Side-chain substitutions in a minibinder against a bacterial HPt domain

The target was a bacterial HPt domain-containing protein, represented by this sequence: MNLPDPNAFSLDINDPADAELIEYFLAELPDRIDSIEAAFSNDDYDALSRVAHQLKGAAPGFGFPTIGTEAGKLEQHIRSISDPAEGIDGLRSQVESLISLCSSYIKPV

The starting design was a minibinder of 77 residues: SEEEERRIAREVKERVVEIAREGAHAVQRDPTEELKRFYRSKLLAVLNEALAKGHLSREAYDFVVGVAEFALGPADQ

Backbone model:
């Protein structure tokens, strides 16, 4: 099996056409941060998993593979919870890390 | 070929973004299942075009699914 070229779908921030697409993602990111915060605050782990899945799917293609990786880890953690003692505290740390990472790319407006 | 692959990926992303912006605006004003399905079908068409060009990858699939969730909200079945 040929390895897929991960850069075949990557964007280049220095290309003006790609910058426009990256700005779209960054403009949408605050709403996703709000969704993560609300879902976690309400103990709505189905909603939290869905937002994490969205970021995992979209973020690498827009040039943010680290967001994609962190979101994927969060999604996998939620899906693997079968032991309540294992779940919630570790989940908070991951949620906070993902929010912090996403927030680092967003300029205050 | 590398240049061509990059060009195709950008075209897919531009088309997806265009559809997502239109769909989000439309669904915000009229959040019906019919309108959501219409815009999801437009996004699916982008995947089919990518397949026809030989550039249907897991990353492209995940990208389109992720953008659909951003723009239109979760699928309501």
């Amino acid at each position: 099996m040929n390895l897929p070229d991960p850069n075949a779908f990557s964007l280049d921030i220095n290309d003006p056409a790609d910058a426009e697409l990256i700005e779209y993602f960054l403009a949408e990111l605050p709403d996703r941060i709000d969704s993560i915060e609300a879902a976690f605050s309400n103990d709505d782990y189905d909603a939290l998993s869905r937002v994490a899945h969205q970021l995992k799917g979209a973020a690498p293609g827009f040039g943010f593979p680290t967001i994609g990786t962190e979101a994927g880890k969060l999604e996998q953690h939620i899906r693997s919870i079968s032991d309540p003692a294992e779940g919630i505290d570790g989940l908070r740390s991951q949620v906070e890390s993902l929010i912090s990472l996403c927030s680092s790319y967003i300029k205050p407006v | 070929s590398e240049e061509e692959e990059r060009r195709i990926a950008r075209e897919v992303k531009e088309r997806v973004v265009e559809i997502a912006r239109e769909g989000a605006h439309a669904v915000q004003r009229d959040p019906t299942e019919e309108l959501k399905r219409f815009y999801r079908s437009k996004l699916l068409a982008v995947l089919n075009e990518a397949l026809a060009k030989g550039h249907l990858s897991r990353e492209a699939y995940d990208f389109v699914v992720g953008v659909a969730e951003f723009a239109l909200g979760p699928a309501d079945q």

The site on the target combined a loop, running from Asp5 to Asp12 and including Phe9, with a helical surface. There, Leu21, Tyr24, Phe25 and Phe62 offered nonpolar contacts, while Asp18 and Glu20 offered negative charges. The starting binder met the site through helix 1, which bore Lys13, Val17 and Arg21, and helix 3, which bore Phe63, Val67 and Phe70.

All structures and effects described here were predicted by computer, not measured. Each step altered the working design, meaning the best variant up to that point.

1. Relative to the starting design, K13F made the predicted interaction with the target weaker. In helix 1 of the binder, Lys13 had hydrogen-bonded to the backbone of target Phe9 and Gly61 and rested against Phe9 and Leu11. The variant could not be placed reliably on the target, so its contacts were unknown. A phenyl ring cannot donate such hydrogen bonds, which may explain the loss. Lys13 was kept.

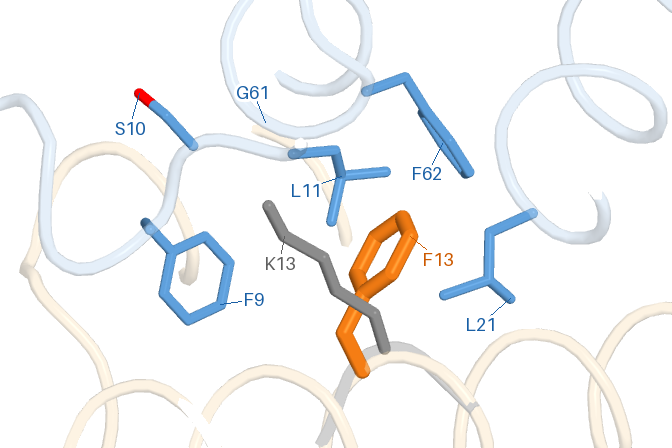
K13F laid onto the earlier pose, with the old side chain in gray, the new one in orange, and target residues including Phe9, Leu11 and Gly61 in blue. Only one of the repeated predictions is pictured each time, with dashes for its possible hydrogen bonds; the description keeps to bonds found in a majority of the models.

2. Owing to A71I, the modelled complex strengthened. Ala71, in binder helix 3, had only grazed target Tyr24 and Arg32, whereas isoleucine lay against Tyr24 and Phe62, probably filling space beside these rings. The binder also shifted, bringing its Ala20 onto target Leu21 and its Arg21 onto Ala17 and Glu20, while its Arg10 gave up a salt bridge to target Asp15. A71I was carried forward.

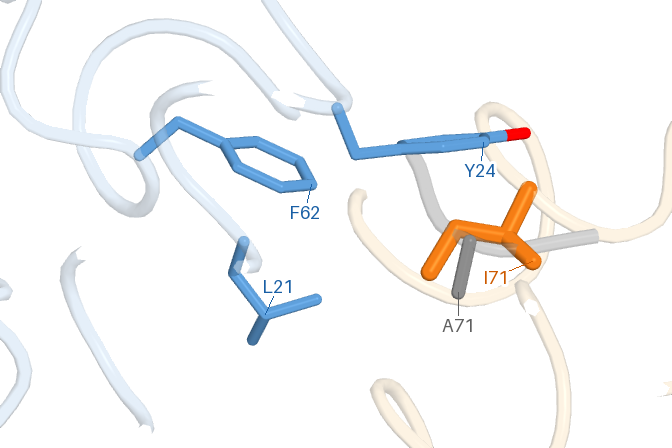
A71I beside target Leu21, Tyr24 and Phe62, with the old binder laid onto the new pose.

3. With R21H in place, predicted binding was weaker than for the working design. Arg21, in binder helix 1, had touched target Ala17 and formed a salt bridge with Glu20. Histidine still reached Glu20, but through a hydrogen bond, and it lost Ala17. A shorter, mostly neutral side chain was probably a poorer partner for the carboxylate. Binder Ile71 also lost contact with target Phe62. Arg21 stayed.

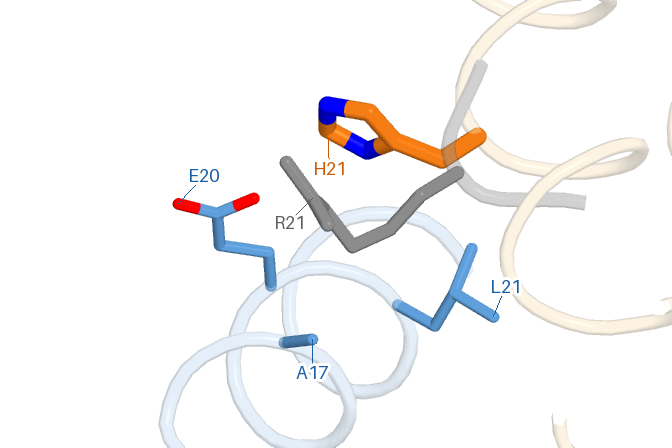
R21H with target Ala17, Glu20 and Leu21.

4. The computed affinity conferred by E69D far exceeded that of the working design. The local contacts did not explain this: in binder helix 3, glutamate had skimmed target His53 and Gln54, and aspartate skimmed only Gln54. Elsewhere, binder Gly54 and Ser57 gained backbone hydrogen bonds to target Asn7, and binder Val17 reached Asp18, while binder Val12 and Phe63 left Phe9. The shorter acid may therefore have acted indirectly. E69D joined the working design.

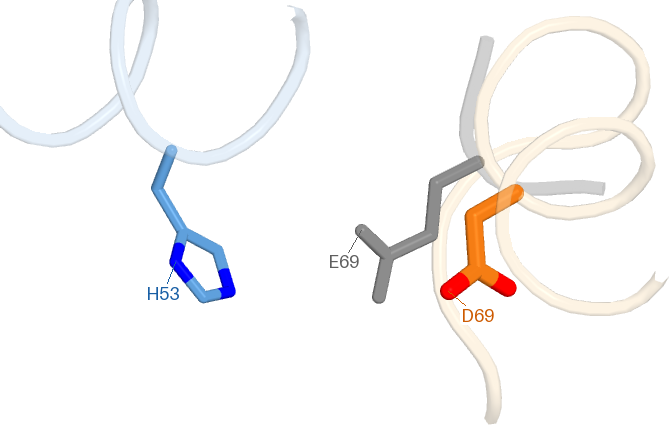
E69D with target His53.

5. The H25S variant was predicted to lose much of its affinity for the target. His25, in binder helix 1, had both leaned on target Glu20 and hydrogen-bonded to it. Serine made no lasting contact with the target, presumably because its hydroxyl could not reach as far as the histidine ring. New backbone hydrogen bonds from binder Asp69 and Phe70 to target Gln54 and Arg32, respectively, did not compensate. His25 was retained.

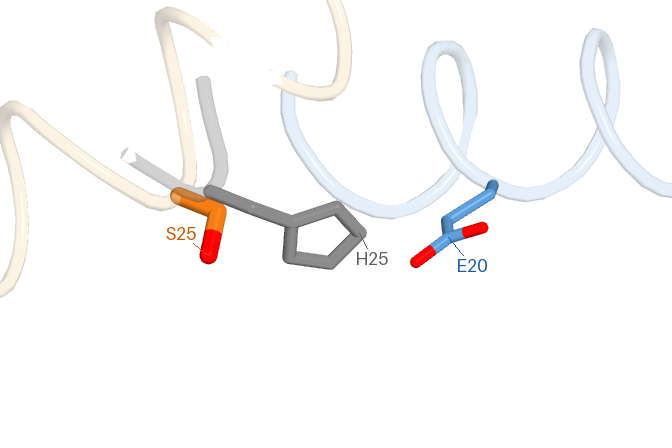
H25S with target Glu20.

6. Relative to the working design, K13R made the modelled interaction far weaker. By now, binder Lys13 lay against target Phe9 and formed a salt bridge with Asp18. Arginine preserved these contacts and added a hydrogen bond to the backbone of target Ser10, so nothing local accounted for the drop. The cost may have arisen farther away, where binder Val17 left target Leu21 and binder Gly54 and Ser57 lost their hydrogen bonds to Asn7. The substitution was set aside.

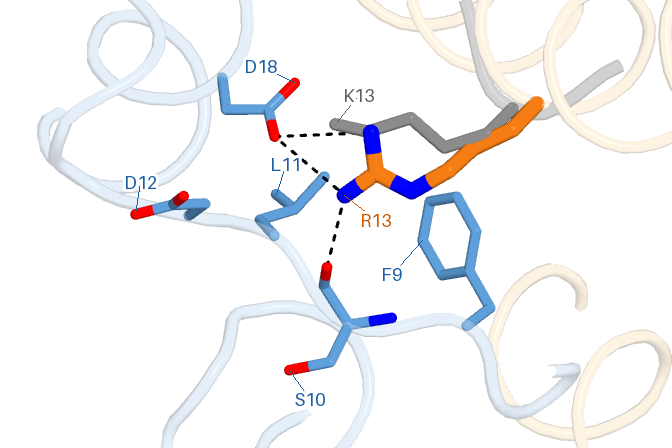
K13R with target Phe9, Ser10 and Asp18.

7. Owing to H25N and G54S together, the predicted complex weakened. In binder helix 1, Asn25 hardly reached target Glu20 and lacked the hydrogen bond that histidine had made. In a binder loop, Ser54 touched target Met1 in place of glycine's backbone hydrogen bond to Asn7, and binder Ser57 lost its bond to Asn7 as well. Either substitution could have been responsible, and neither was kept.

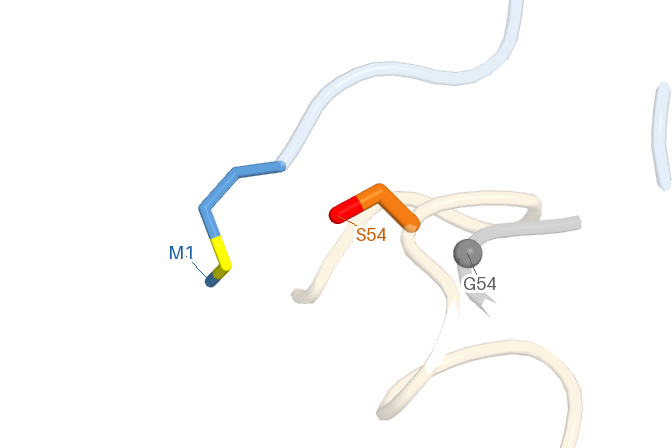
G54S with target Met1.

8. With F70D in place, computed binding was far weaker than for the working design. Phe70, in binder helix 3, had nestled among target Tyr24, Phe25, Glu28, Arg32, Gln54, Ala58 and Phe62. No dependable pose emerged for the variant. Aspartate probably left much of this pocket empty while bringing a charge close to aromatic rings and the acidic Glu28. Phe70 remained.

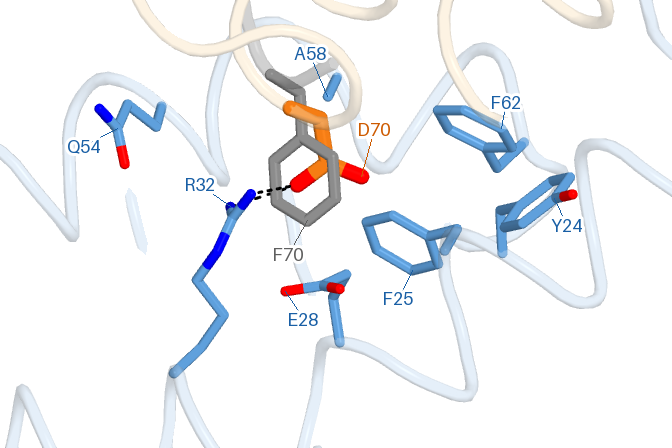
F70D with target residues including Tyr24, Phe25, Glu28, Arg32 and Phe62.

9. The predicted affinity conferred by E2F and A20L exceeded that of the working design. Both sat in binder helix 1, where position 2 had no persistent target contact before or after. Leu20 rested on target Leu21, as alanine had, and may have covered that nonpolar side chain more fully. The substitutions were not tested separately, however, and some contacts lapsed, including that of binder Val16 with target Phe9. Both were carried forward.

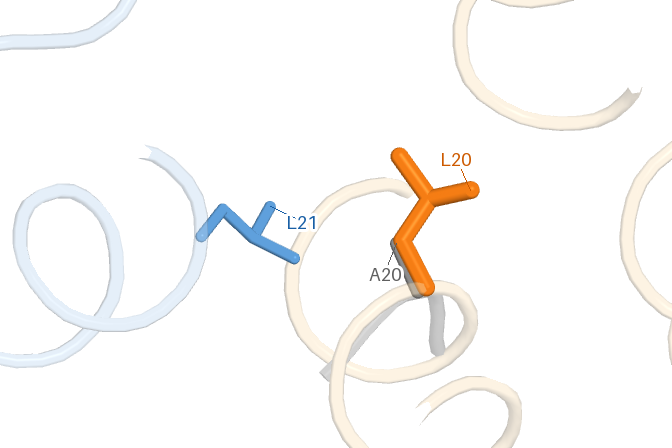
A20L with target Leu21.

10. The F70T variant was expected to lose a great deal of affinity. It removed the binder ring that had sat among target Tyr24, Phe25, Phe62 and their neighbors, and its position on the target was uncertain. Because threonine is uncharged, the result suggested that charge was not the only difficulty with aspartate in step 8: both residues lacked the broad nonpolar surface of phenylalanine. The working design was unchanged.

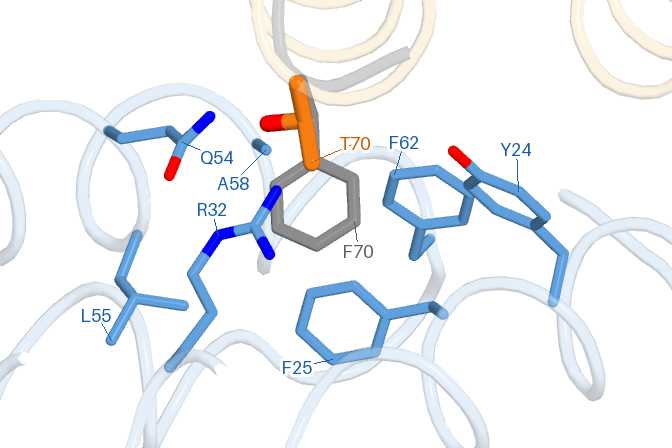
F70T laid onto the earlier pose, with target residues including Tyr24, Phe25, Ala58 and Phe62.

11. Relative to the working design, A9R and F70H made the predicted interaction far weaker. Binder Ala9, in helix 1, had touched target Pro6, and binder Phe70 had occupied its aromatic pocket. The variant had no trustworthy pose from which to read new contacts. A smaller, more polar ring at position 70 would fit the earlier losses there, but a bulky arginine near the target loop could also have contributed. Both were discarded.

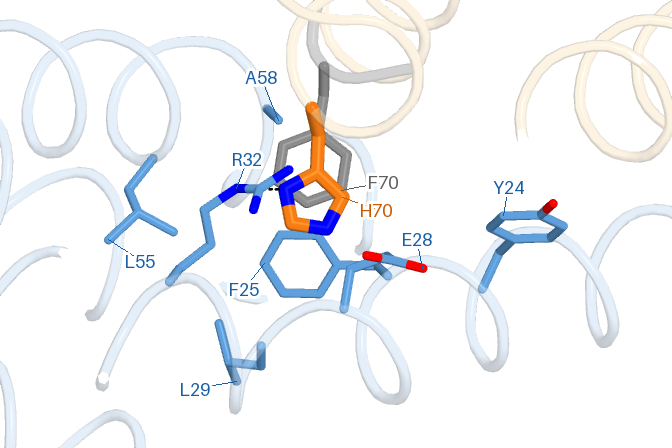
F70H with target residues including Tyr24, Phe25, Glu28 and Arg32.

12. After F63Y, the modelled complex stayed about as strong as before. In binder helix 3, phenylalanine and tyrosine alike lay against target Pro60 and Gly61. The added hydroxyl gained no hydrogen bond to the target and apparently disturbed little. The working design kept Phe63.

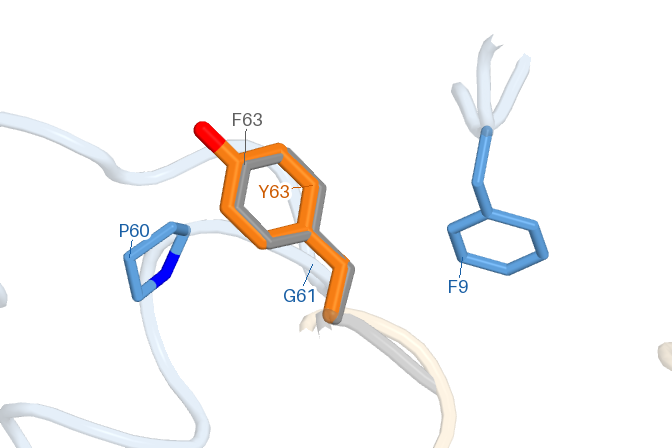
F63Y with target Phe9, Pro60 and Gly61.

13. With H55Q and I71L in place, predicted binding was weaker than for the working design. In a binder loop, His55 had brushed target Asn7, and glutamine brushed Pro6 and Asn7. Binder Leu71 met target Tyr24 and Phe62, as isoleucine had, although binder Gln28 lost contact with Tyr24. Leucine's different branching may have fitted the rings less well, but such similar contacts did not settle the cause. Neither substitution was kept.

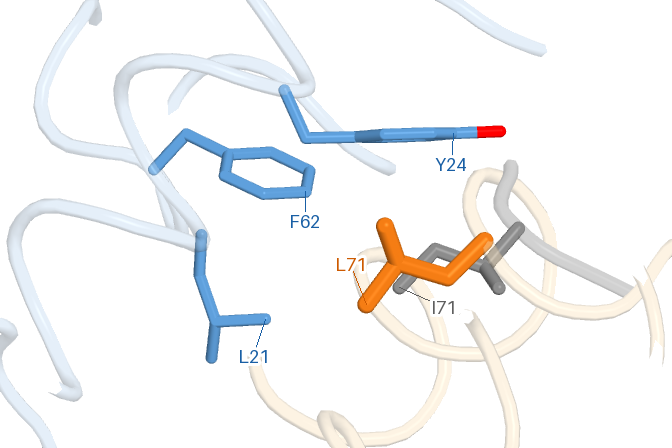
I71L with target Leu21, Tyr24 and Phe62.

14. The computed affinity conferred by A24L and F63Q exceeded that of the working design. In binder helix 1, Leu24 kept alanine's contact with target Tyr24 and offered more nonpolar surface. In helix 3, Gln63 replaced the ring's packing against target Pro60 and Gly61 with glancing contacts there and at Phe9 and Gly57. Binder His25 settled back against target Glu20, while binder Gln28 left Tyr24. Better coverage of Tyr24 was a plausible cause, though neither substitution was isolated. Both were carried forward.

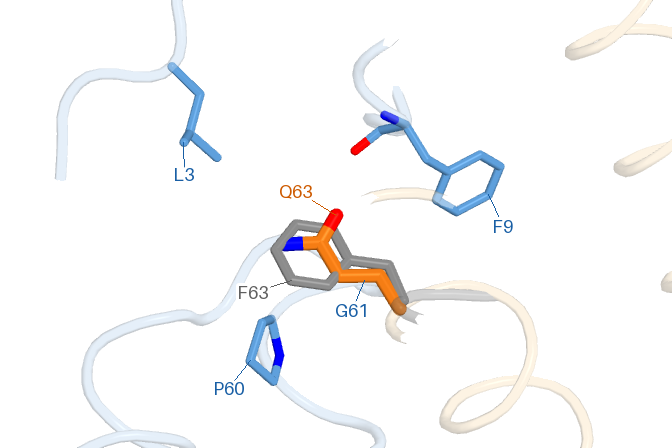
F63Q with target Leu3, Phe9, Pro60 and Gly61.

15. The I71K variant was predicted to suffer a large loss of affinity. Binder Ile71 had spanned target Tyr24 and Phe62, but lysine held only Tyr24, and binder His25 no longer rested against target Glu20. Placing a charged amine in a nonpolar patch carries a cost in lost hydration, which probably added to the poorer packing. Ile71 stayed.

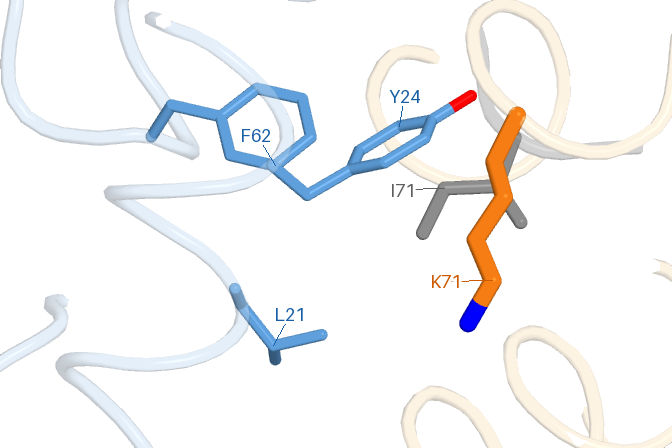
I71K with target Leu21, Tyr24 and Phe62.

16. Relative to the working design, K13R and D76R made the predicted interaction neither appreciably stronger nor weaker. Binder Arg13 retained lysine's salt bridge to target Asp18 and its hydrogen bond to the Ser10 backbone, but left Phe9. Position 76, in a binder loop, had no stable target contact either way. Binder Val17 and Gln63 picked up contacts with target Phe9, and binder Leu24 with Leu21, while binder Ser57 lost its bond to Asn7. The contrast with step 6 suggested that the effect of Arg13 depended on the rest of the binder. Neither substitution was adopted.

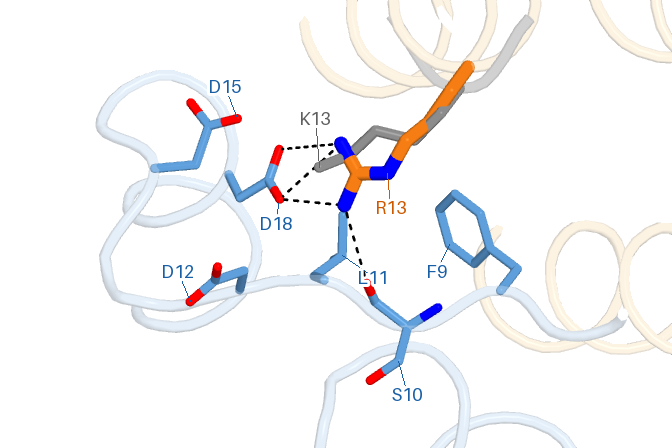
K13R with target residues including Phe9, Ser10, Asp15 and Asp18.

The best design overall came from step 14 and carried E2F, A20L, A24L, F63Q, E69D and A71I. Its interface was modelled with confidence, and its predicted binding was far stronger than that of the start.

Its sequence was: SFEEERRIAREVKERVVEILREGLHAVQRDPTEELKRFYRSKLLAVLNEALAKGHLSREAYDQVVGVADFILGPADQ

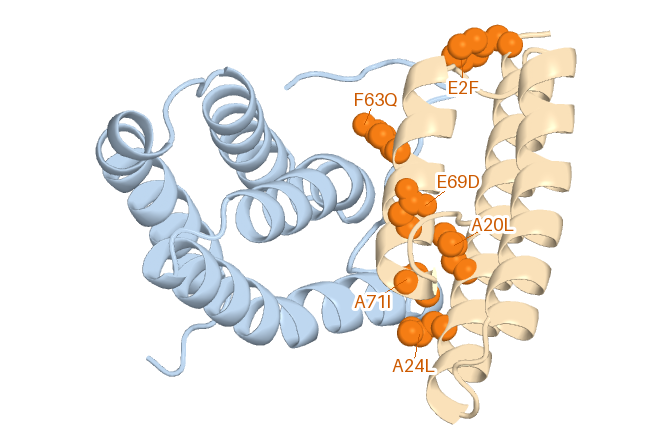
The whole final complex, with the target in pale blue, the binder in pale orange, and side chains that differ from the start as orange spheres.

Taken together, the predictions favored a binder that covered the target's aromatic surface with large nonpolar side chains. Binder Phe70 was central, filling the pocket around target Tyr24, Phe25 and Phe62, and every variant with a smaller, polar residue there fared far worse. At binder position 71, isoleucine was preferred to alanine or lysine, and possibly to leucine. Binder Leu20 and Leu24 extended the nonpolar contact across target Leu21 and Tyr24, although each arrived with another substitution. Binder position 63 did not require a ring.

Around this core, the predictions favored polar side chains long enough to reach the target's acids: binder Lys13 for Asp18, and binder Arg21 and His25 for Glu20. Shorter residues at 21 or 25 and phenylalanine at 13 were disfavored, and arginine at 13 was at best part of a neutral pair. The best model also held the target loop, with binder Val16, Ala60 and Val64 against Phe9 and the backbone of binder Gly54 and Ser57 bonded to Asn7. Finally, aspartate was strongly favored over glutamate at binder position 69, even though it scarcely met the target.